User: The target is RNA polymerase sigma factor from an unclassified Acidobacteriota bacterium, possibly just one domain of it.
Target sequence: MDALSDEDLVAQYRLAPASDRSRQLLDELFRRHRARVIAWCYRLTGDSSLAPDLAQDVFVKAYSSLDMFRRDSKFTTWLYVIARNRCLDEQRARATRPREAPEDAMVDAPSDRNDALAALEARDARTVVRTMMDEVLDETEKRVMTLHYGHDMRIDAITTALGLTNTSGAKAYIVSAKRKLNAAVKRWNLKS
Starting binder, a 64-residue minibinder: MDEEFKIFAHFVISYLKENKGDPEKYKKFKDIADKIEDDFDNGIISEEEGLRKMLKAFIEFLNE

Modelled complex:
Amino acid sequence: MDALSDEDLVAQYRLAPASDRSRQLLDELFRRHRARVIAWCYRLTGDSSLAPDLAQDVFVKAYSSLDMFRRDSKFTTWLYVIARNRCLDEQRARATRPREAPEDAMVDAPSDRNDALAALEARDARTVVRTMMDEVLDETEKRVMTLHYGHDMRIDAITTALGLTNTSGAKAYIVSAKRKLNAAVKRWNLKS
Amino acid sequence: MDEEFKIFAHFVISYLKENKGDPEKYKKFKDIADKIEDDFDNGIISEEEGLRKMLKAFIEFLNE
């Protein structure tokens, strides 16, 4: 049981659903990921007391949606999408309550070898990375990179899903995006 | 949100591979980047902390 991959467990489950063996396969599949999903829910919401309840909701949804897992991505990638959506729904429900204080970042010890790195460390890294991506990549490049690296979609599946008609499909956009980001990094590094 | 870290992490790793230079430098920074990605995937660090650490490592690679 432990030697089987996640994808093998799903495949065996599909051969004989609603059997005692299929229940054992599902139990193993979710058992191996339980701690991971709790950790994801804690990181996504910041709420350690709520994280186990959210993780339970994630597994209920994953069970009911298991037939939709297409095996062209890792099971953990698919499971993470379910967890993220559940946690975003929770955060939106909580955001209707106006009670929040701005979270102050803990002051990290500065790097004493690189003053430029210390200054960058003080900035919001998400804003820096997002700005670089938005200024450098066009919309199709961003979408292809998100689907491929963010969601583990295969290049041929992305080509079809986005209706790309160029010869190399999504691969051309990945190559172009990497080239543009490389050039932007070199320009940024020279300006420092 | 979390897509941004995974996109950036994979870009950094690809950049290291394409710009190896000194094998010891490449190994050092590849190990650092892999650990940051593992920590993120296992929920040890947040997306923002992962981005910060990955960006810091990348800048150190560029300046070394």
The structures here are modelled and the verdicts on binding are computed too; none of it is laboratory measurement.

User: Would ordering a candidate with K6V and F58V give me a better binder than I have now?

Reply: No, a worse binder is predicted. In the starting design, Lys6 on the first helix only grazes target Tyr149 and Gly150, while Phe58 on the third helix packs against target Val185. The candidate's modelled pose is too uncertain to show what either valine touches. One plausible reason is size: valine offers Val185 much less surface than phenylalanine does. The two substitutions were made together, so the loss can't be pinned on one. The starting design remains the current lead.

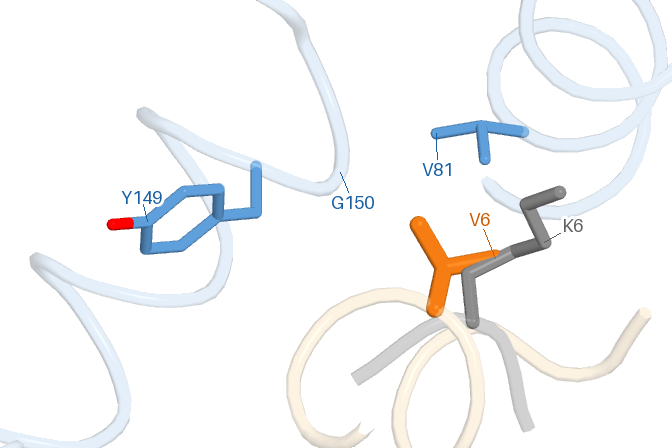
K6V in close-up, with the old side chain gray, the new one orange and target residues Val81, Tyr149 and Gly150 blue. Throughout, dashed lines are the polar contacts of just the one model drawn; the text goes by what most predictions agree on, which may be fewer bonds.

User: Does combining E3I, E4P and F11M reduce binding to the target?

Reply: Yes, it is predicted to reduce it by a large margin, so the lead is unchanged. Glu3, in the loop before the first helix, forms a salt bridge with target Arg84, hydrogen-bonds to His151 and packs on Thr146, Gly150 and His151. Glu4, at the start of that helix, pairs with target Arg130. Further along, Phe11 packs on Leu181 and Val185. No reliable pose emerges for the candidate, so its new contacts are unknown. Isoleucine and proline carry no charge to offer those arginines, which probably hurts; the share due to F11M is unclear.

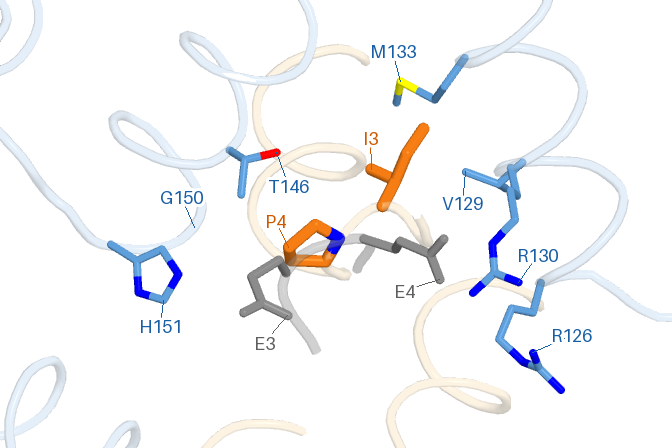
E3I and E4P in close-up, the variant laid onto the earlier design's pose, with target residues including Arg126, Arg130, Met133 and His151.

User: Classify the effect of L51N plus L62F on interface affinity: enhancing, neutral, or detrimental?

Reply: Detrimental, and strongly so by prediction; the lead stays put. Both leucines are on the third helix. Leu51 packs on target Arg126 and Val129, and Leu62 packs on Val185. The candidate's interface can't be modelled with confidence, so there are no new contacts to compare. Asparagine is polar and probably a poor partner for Val129. Phenylalanine at 62 is still greasy but bulkier, and its own effect can't be separated here.

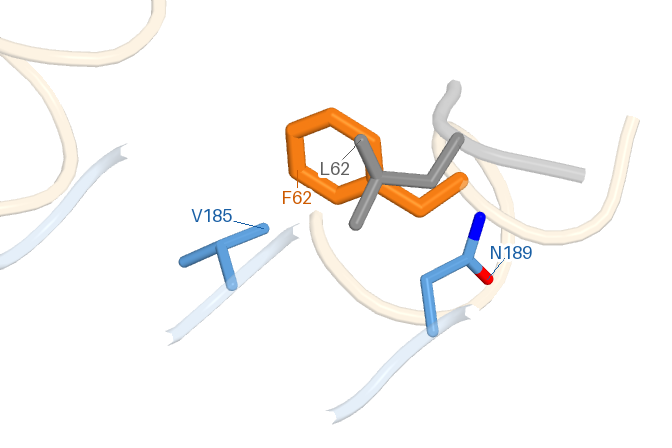
L62F in close-up, the variant laid onto the earlier design's pose, with target residues Val185 and Asn189.

User: Would ordering N19E, a single substitution in the loop after the first helix, give me a better binder than I have now?

Reply: No, the prediction is a worse binder, and the lead is kept. Asn19 makes only slight contact with target Asn182 and Lys186. A glutamate near Lys186 might have been expected to help through opposite charge, yet the computed outcome goes the other way. The candidate's pose is not dependable, and the contacts don't explain the loss.

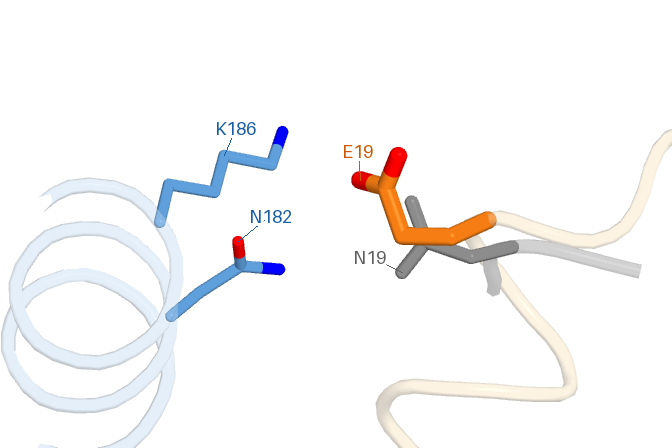
N19E in close-up, the variant laid onto the earlier design's pose, with target residues Asn182 and Lys186.

User: Does E60F, on the third helix, reduce binding to the target?

Reply: No, binding is predicted to hold at about the same level, and the current lead is retained. Glu60 has no steady contact with the target, and neither does the phenylalanine that replaces it. That probably explains the flat result: a large change in charge and size matters little to the interface when the side chain doesn't reach it.

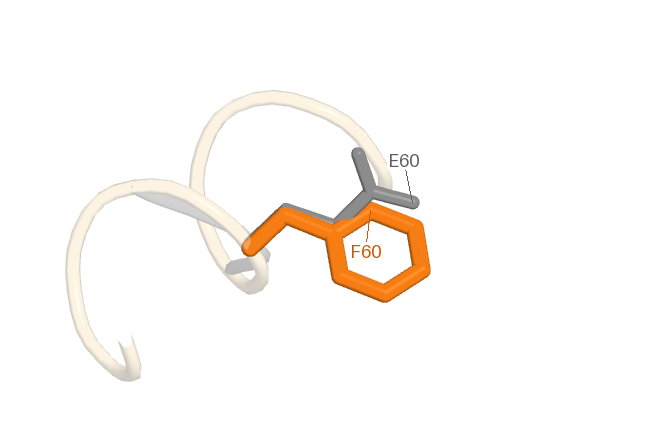
E60F in close-up, the old binder laid onto the new pose, with no target residue close enough to be drawn.

User: Classify the effect of E4W plus L51F on interface affinity: enhancing, neutral, or detrimental?

Reply: Detrimental, according to the prediction, so the lead doesn't change. Trp4 gives up the glutamate's salt bridge with target Arg130 and packs on Met133 and Lys142 instead. Phe51 keeps the leucine's contacts with Arg126 and Val129. The pose also shifts: Leu62 gains packing on Trp188, while Ser14 loses its hydrogen bond to Lys178. The lost charge pairing at position 4 is a likely contributor, though L51F came along with it and can't be cleared.

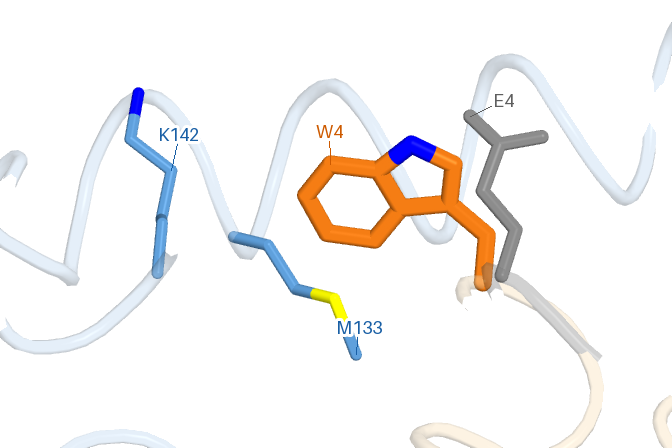
E4W in close-up, the old binder laid onto the new pose, with target residues Met133 and Lys142.

User: Would ordering Y15S, on the first helix, give me a better binder than I have now?

Reply: Yes, a far better binder is predicted, and this candidate becomes the current lead. Tyr15 packs on target Asn182; Ser15 touches it only lightly. The gains appear around it as the pose shifts. Phe11 and Ser14 now pack on Lys178, and Leu62 trades Val185 for Lys186. A plausible reading is that the smaller side chain lets its neighbors settle better against the target. Since this is a single substitution, the predicted gain belongs to it.

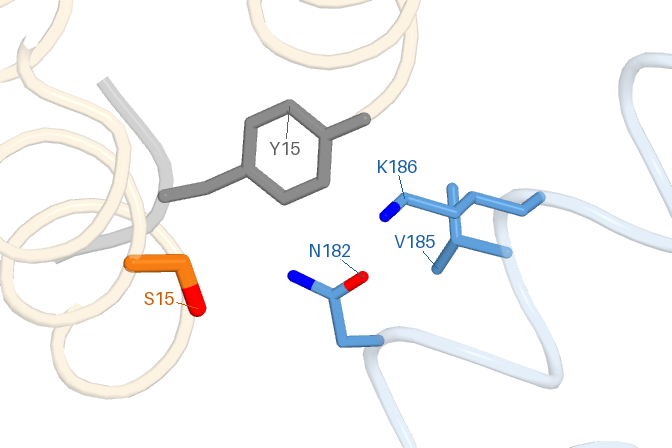
Y15S in close-up, with target residues Asn182, Val185 and Lys186.

User: Does combining F8I, F11S and E49Q reduce binding to the target?

Reply: Yes, a large reduction is predicted, and the Y15S design remains in the lead. Phe8 packs on target Val129 and Met133. Phe11, one turn along the same helix, packs on Lys178, Leu181, Asn182 and Val185. Glu49, on the third helix, has no steady target contact. The candidate has no trustworthy pose, but serine is small and polar, so it probably can't replace Phe11's broad greasy contact. How much F8I adds is unresolved.

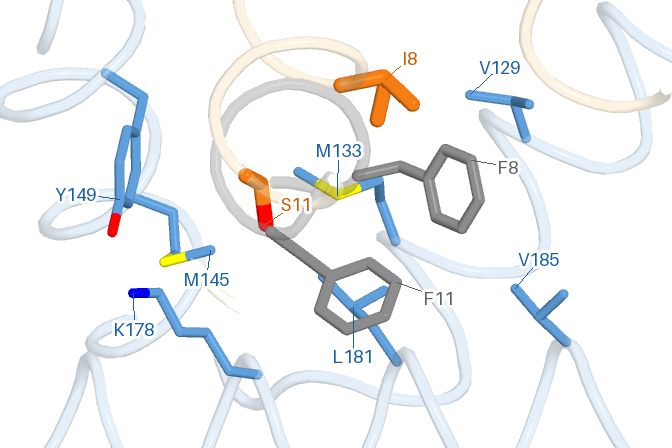
F11S and F8I in close-up, with target residues including Val129, Met133, Lys178, Leu181 and Val185.

User: Classify the effect of F8L, E18Q and D38E together on interface affinity: enhancing, neutral, or detrimental?

Reply: Detrimental, with a large predicted loss; the lead is unchanged. Leu8 only grazes target Val129 and no longer packs on Met133, as Phe8 did. Position 18 keeps a slight contact with Lys178, now without glutamate's negative charge. Position 38, on the second helix, touches nothing steadily before or after. In the shifted pose, Ser14 loses its packing on Lys178 and Leu51 moves from Val129 to Ala125. Leucine's smaller surface at position 8 may be part of the problem, but the trial doesn't isolate it.

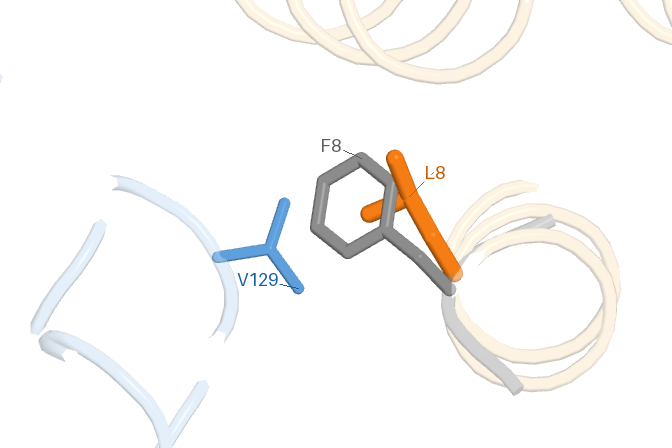
F8L in close-up, the old binder laid onto the new pose, with target residue Val129.

User: Would ordering E4P plus L55Y give me a better binder than I have now?

Reply: No, a far worse one is predicted, so the lead stands. Pro4 packs on target Arg126 but loses the salt bridge with Arg130. On the third helix, Leu55 packs on Trp188, whereas Tyr55 makes only faint contact with Val185 and Trp188. Ile59 also loses Trp188 as the pose moves. Met1 gains packing on Met133 and Leu51 on Ala125, evidently not enough to compensate. Losing the charge at position 4 probably costs something, but the two substitutions can't be weighed separately.

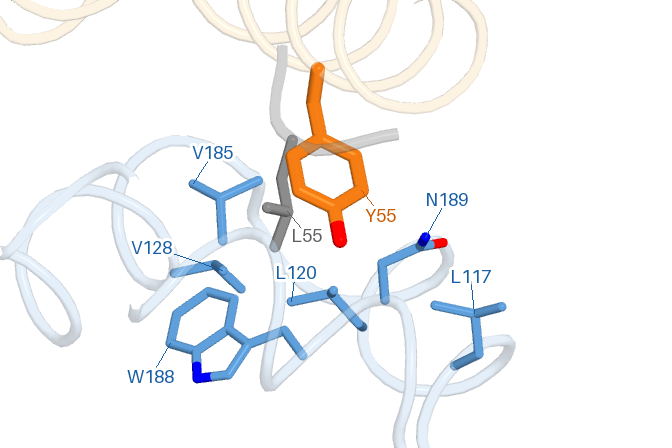
L55Y in close-up, with target residues including Leu117, Val128, Val185 and Trp188.

User: Does combining E4D and K56L reduce binding to the target?

Reply: No, it is predicted to improve it, and this candidate takes over as the current lead. Asp4 is shorter than glutamate but still acidic, and it keeps the salt bridge with target Arg130. Leu56, on the third helix, makes slight contact with Leu117 where Lys56 had no steady contact. In the new pose, His10 hydrogen-bonds to the backbone of Tyr149, and Ser14 both hydrogen-bonds to and packs on Tyr149. Some packing goes: Ile7 and Phe8 leave Met133, and Phe11 leaves Val185. The new polar contacts may outweigh that, but credit can't be divided between the substitutions.

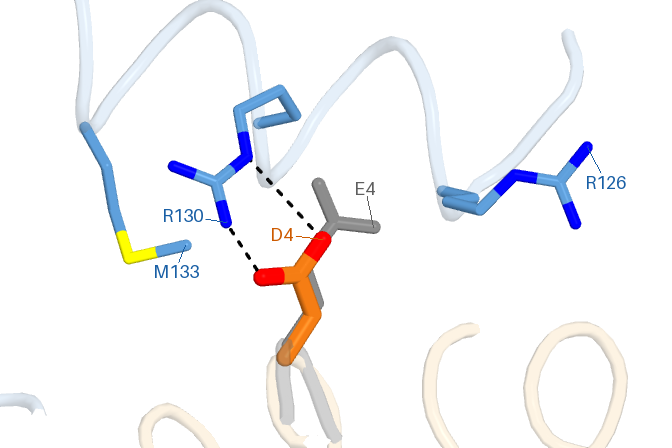
E4D in close-up, the old binder laid onto the new pose, with target residues Arg126, Arg130 and Met133.

User: Classify the effect of I13L, K35D and I59N together on interface affinity: enhancing, neutral, or detrimental?

Reply: Enhancing, by prediction, and the candidate becomes the new lead. Ile59, on the third helix, packs on target Trp188 and Asn189. Asn59 still packs on Trp188 and adds hydrogen bonds to the backbone of Val185 and Trp188, which its polar side chain makes possible. Positions 13 and 35 have no steady target contact before or after. Elsewhere, Ser15 gains a hydrogen bond to Asn182, Glu47 a salt bridge with Arg126, and Leu55 packing on Val128. I59N has the clearest contact-based case, but the trial doesn't prove it responsible.

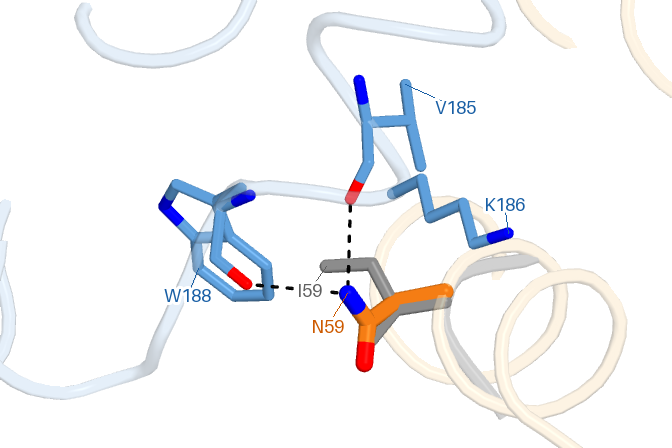
I59N in close-up, the old binder laid onto the new pose, with target residues Val185, Lys186 and Trp188.

User: Would ordering F8L, I44T and L55Y together give me a better binder than I have now?

Reply: No, the prediction is a far worse binder, and the lead is kept. Phe8 packs on target Val129 and Val185, and Leu55 on Val128, Val185 and Trp188. Ile44, in the loop before the third helix, has no steady target contact. The candidate's pose is too unsure to show replacement contacts. Two greasy contact points are altered at once, and tyrosine's added polarity may suit position 55 poorly; which change costs more is unknown.

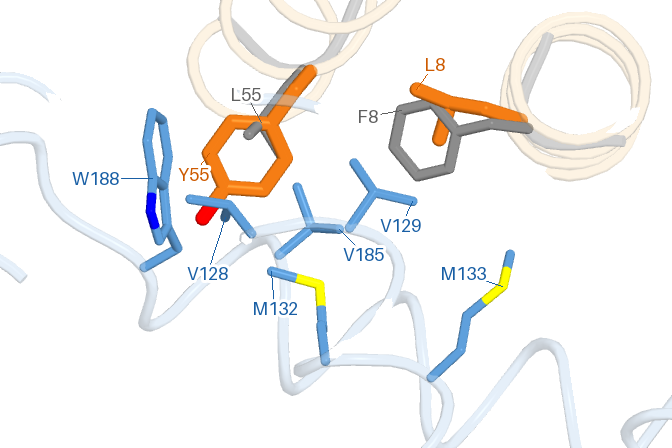
L55Y and F8L in close-up, the variant laid onto the earlier design's pose, with target residues including Val128, Val129, Val185 and Trp188.

User: Does combining K6W, H10V and D41Y reduce binding to the target?

Reply: Yes, a large reduction is predicted, leaving the lead in place. Lys6 packs on target Gly150 and pairs with Asp152; Trp6 abandons both for Tyr80, Val81 and Arg84. Val10 still packs on Tyr149 but loses histidine's hydrogen bond to its backbone. Tyr41, previously a non-contacting aspartate on the second helix, now packs on Trp40, Thr77 and Tyr80 and hydrogen-bonds to Thr77. Ile7, Lys17 and Glu37 also gain contacts, while Ser14 loses its hydrogen bond to Tyr149. The lost polar pairings probably matter more than the added contacts.

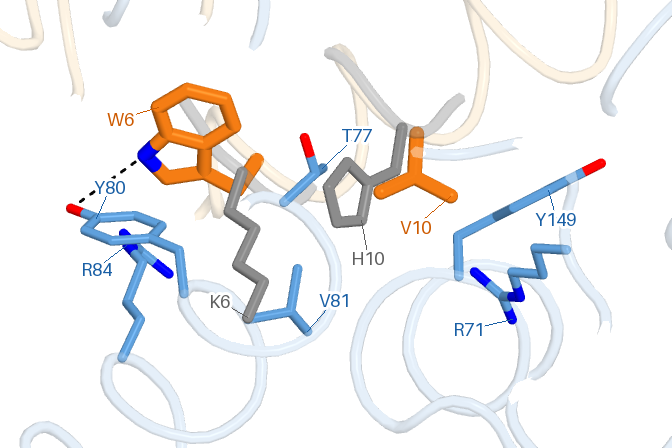
K6W and H10V in close-up, the old binder laid onto the new pose, with target residues including Tyr80, Val81, Arg84 and Tyr149.

User: Classify the effect of S15P plus L56R on interface affinity: enhancing, neutral, or detrimental?

Reply: Detrimental, and by a wide margin in the prediction, so the lead holds. Ser15 hydrogen-bonds to target Asn182, and Leu56 packs on Trp188 and Leu190. The candidate yields no clear pose. Proline's side chain can't make serine's hydrogen bond, which is one likely cost. Arginine also puts a charge where a greasy side chain had packed, and the two effects can't be separated.

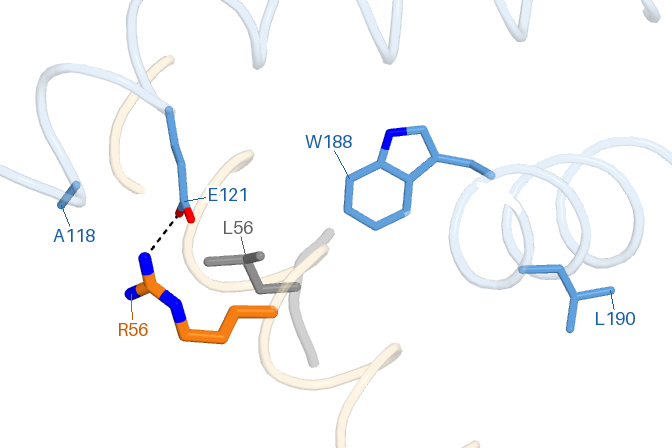
L56R in close-up, with target residues Ala118, Glu121, Trp188 and Leu190.

User: Would ordering N19Y plus F58Y give me a better binder than I have now?

Reply: Yes, a better binder is predicted, and it becomes the current lead. Tyr58 keeps phenylalanine's packing on target Asn182 and Val185 and adds a hydrogen bond to Asn182. Tyr19 has no steady contact, where Asn19 had a slight one with Asn182. The shifted pose gives Glu3 a hydrogen bond to His151, but costs Ser15 its bond to Asn182 and Leu55 its packing on Val128. Tyrosine's ring plus hydroxyl probably suits position 58, though N19Y can't be ruled out as a contributor.

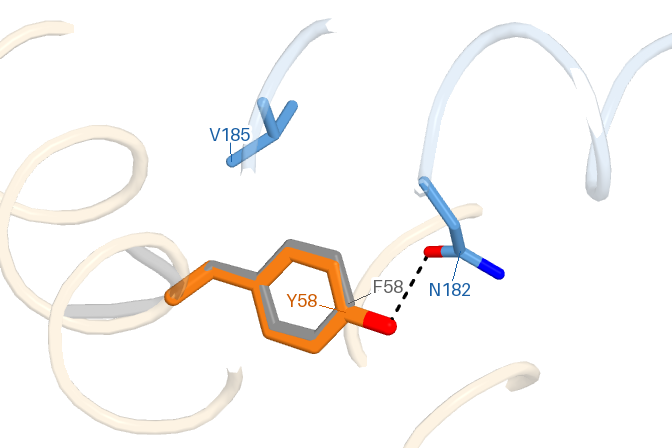
F58Y in close-up, the old binder laid onto the new pose, with target residues Asn182 and Val185.

User: Does combining D34Y and I45T reduce binding to the target?

Reply: No, binding is predicted to stay about the same, and the lead is not replaced. Tyr34, on the second helix, only brushes target Lys74, and position 45, in the loop before the third helix, has no steady contact either way. Ser15 regains its hydrogen bond to Asn182, but Glu47 swaps its salt bridge with Arg126 for packing, and Leu62 stops packing on Asn182. These mixed changes may roughly cancel.

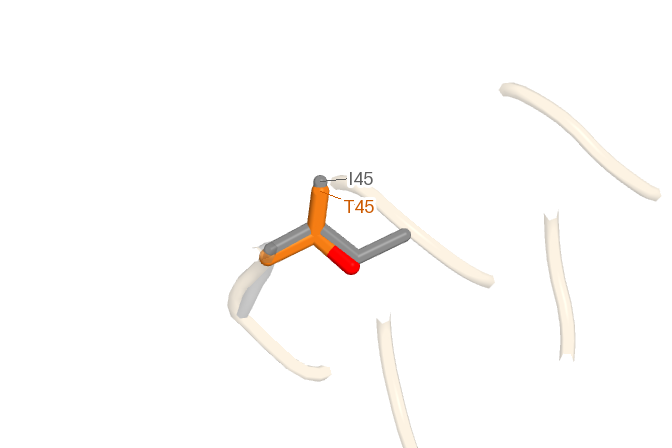
I45T in close-up, the old binder laid onto the new pose, with no target residue close enough to be drawn.

User: Which design is the overall best?

Reply: The one carrying N19Y and F58Y, on top of Y15S, E4D, K56L, I13L, K35D and I59N. It is predicted to bind far better than the starting design.
Final binder: MDEDFKIFAHFVLSSLKEYKGDPEKYKKFKDIADDIEDDFDNGIISEEEGLRKMLLAYNEFLNE

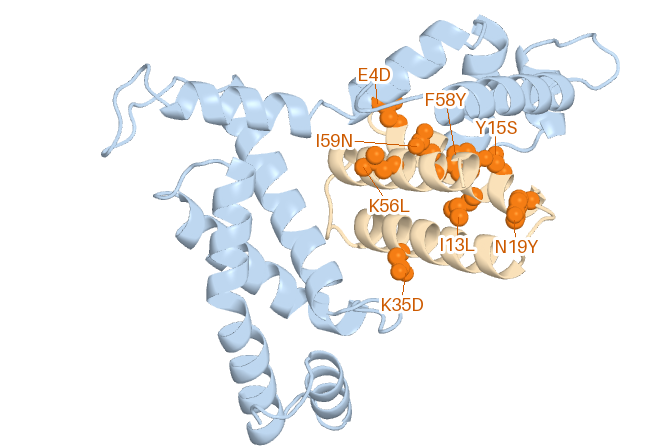
The whole final complex, target pale blue and binder pale orange, with the side chains that differ from the start as orange spheres.

User: What does this target want from a binder?

Reply: The predictions favor two helices, the first and third, sharing the work. On the first, keep an acid at position 4 for target Arg126 and Arg130; tryptophan and proline both appeared in losing combinations. Keep Phe8 and Phe11 as large greasy contacts, since every smaller or more flexible replacement came in a losing set. Lys6 pairs with Asp152, and His10 and Ser14 bond with Tyr149. Position 15 favors small serine over tyrosine, the best-isolated lesson here; proline there lost, alongside L56R.

On the third helix, leucines at 51, 55, 56 and 62 supply packing, much of it around Val129, Val185 and Trp188. Polar, charged or bulkier aromatic replacements at these positions all came in losing combinations. Tyrosine at 58 and asparagine at 59 add hydrogen bonds while keeping contact with the target, though both arrived with other substitutions.

Avoid discarding charge pairs for extra bulk, and don't count contacts alone as progress. Position 60 looks tolerant, and 34 and 45 seem so as a pair. Position 19 is harder to read: glutamate alone lost, while tyrosine came with a gain. Glu48 sits near target Asp124, a like-charge clash that remains untested.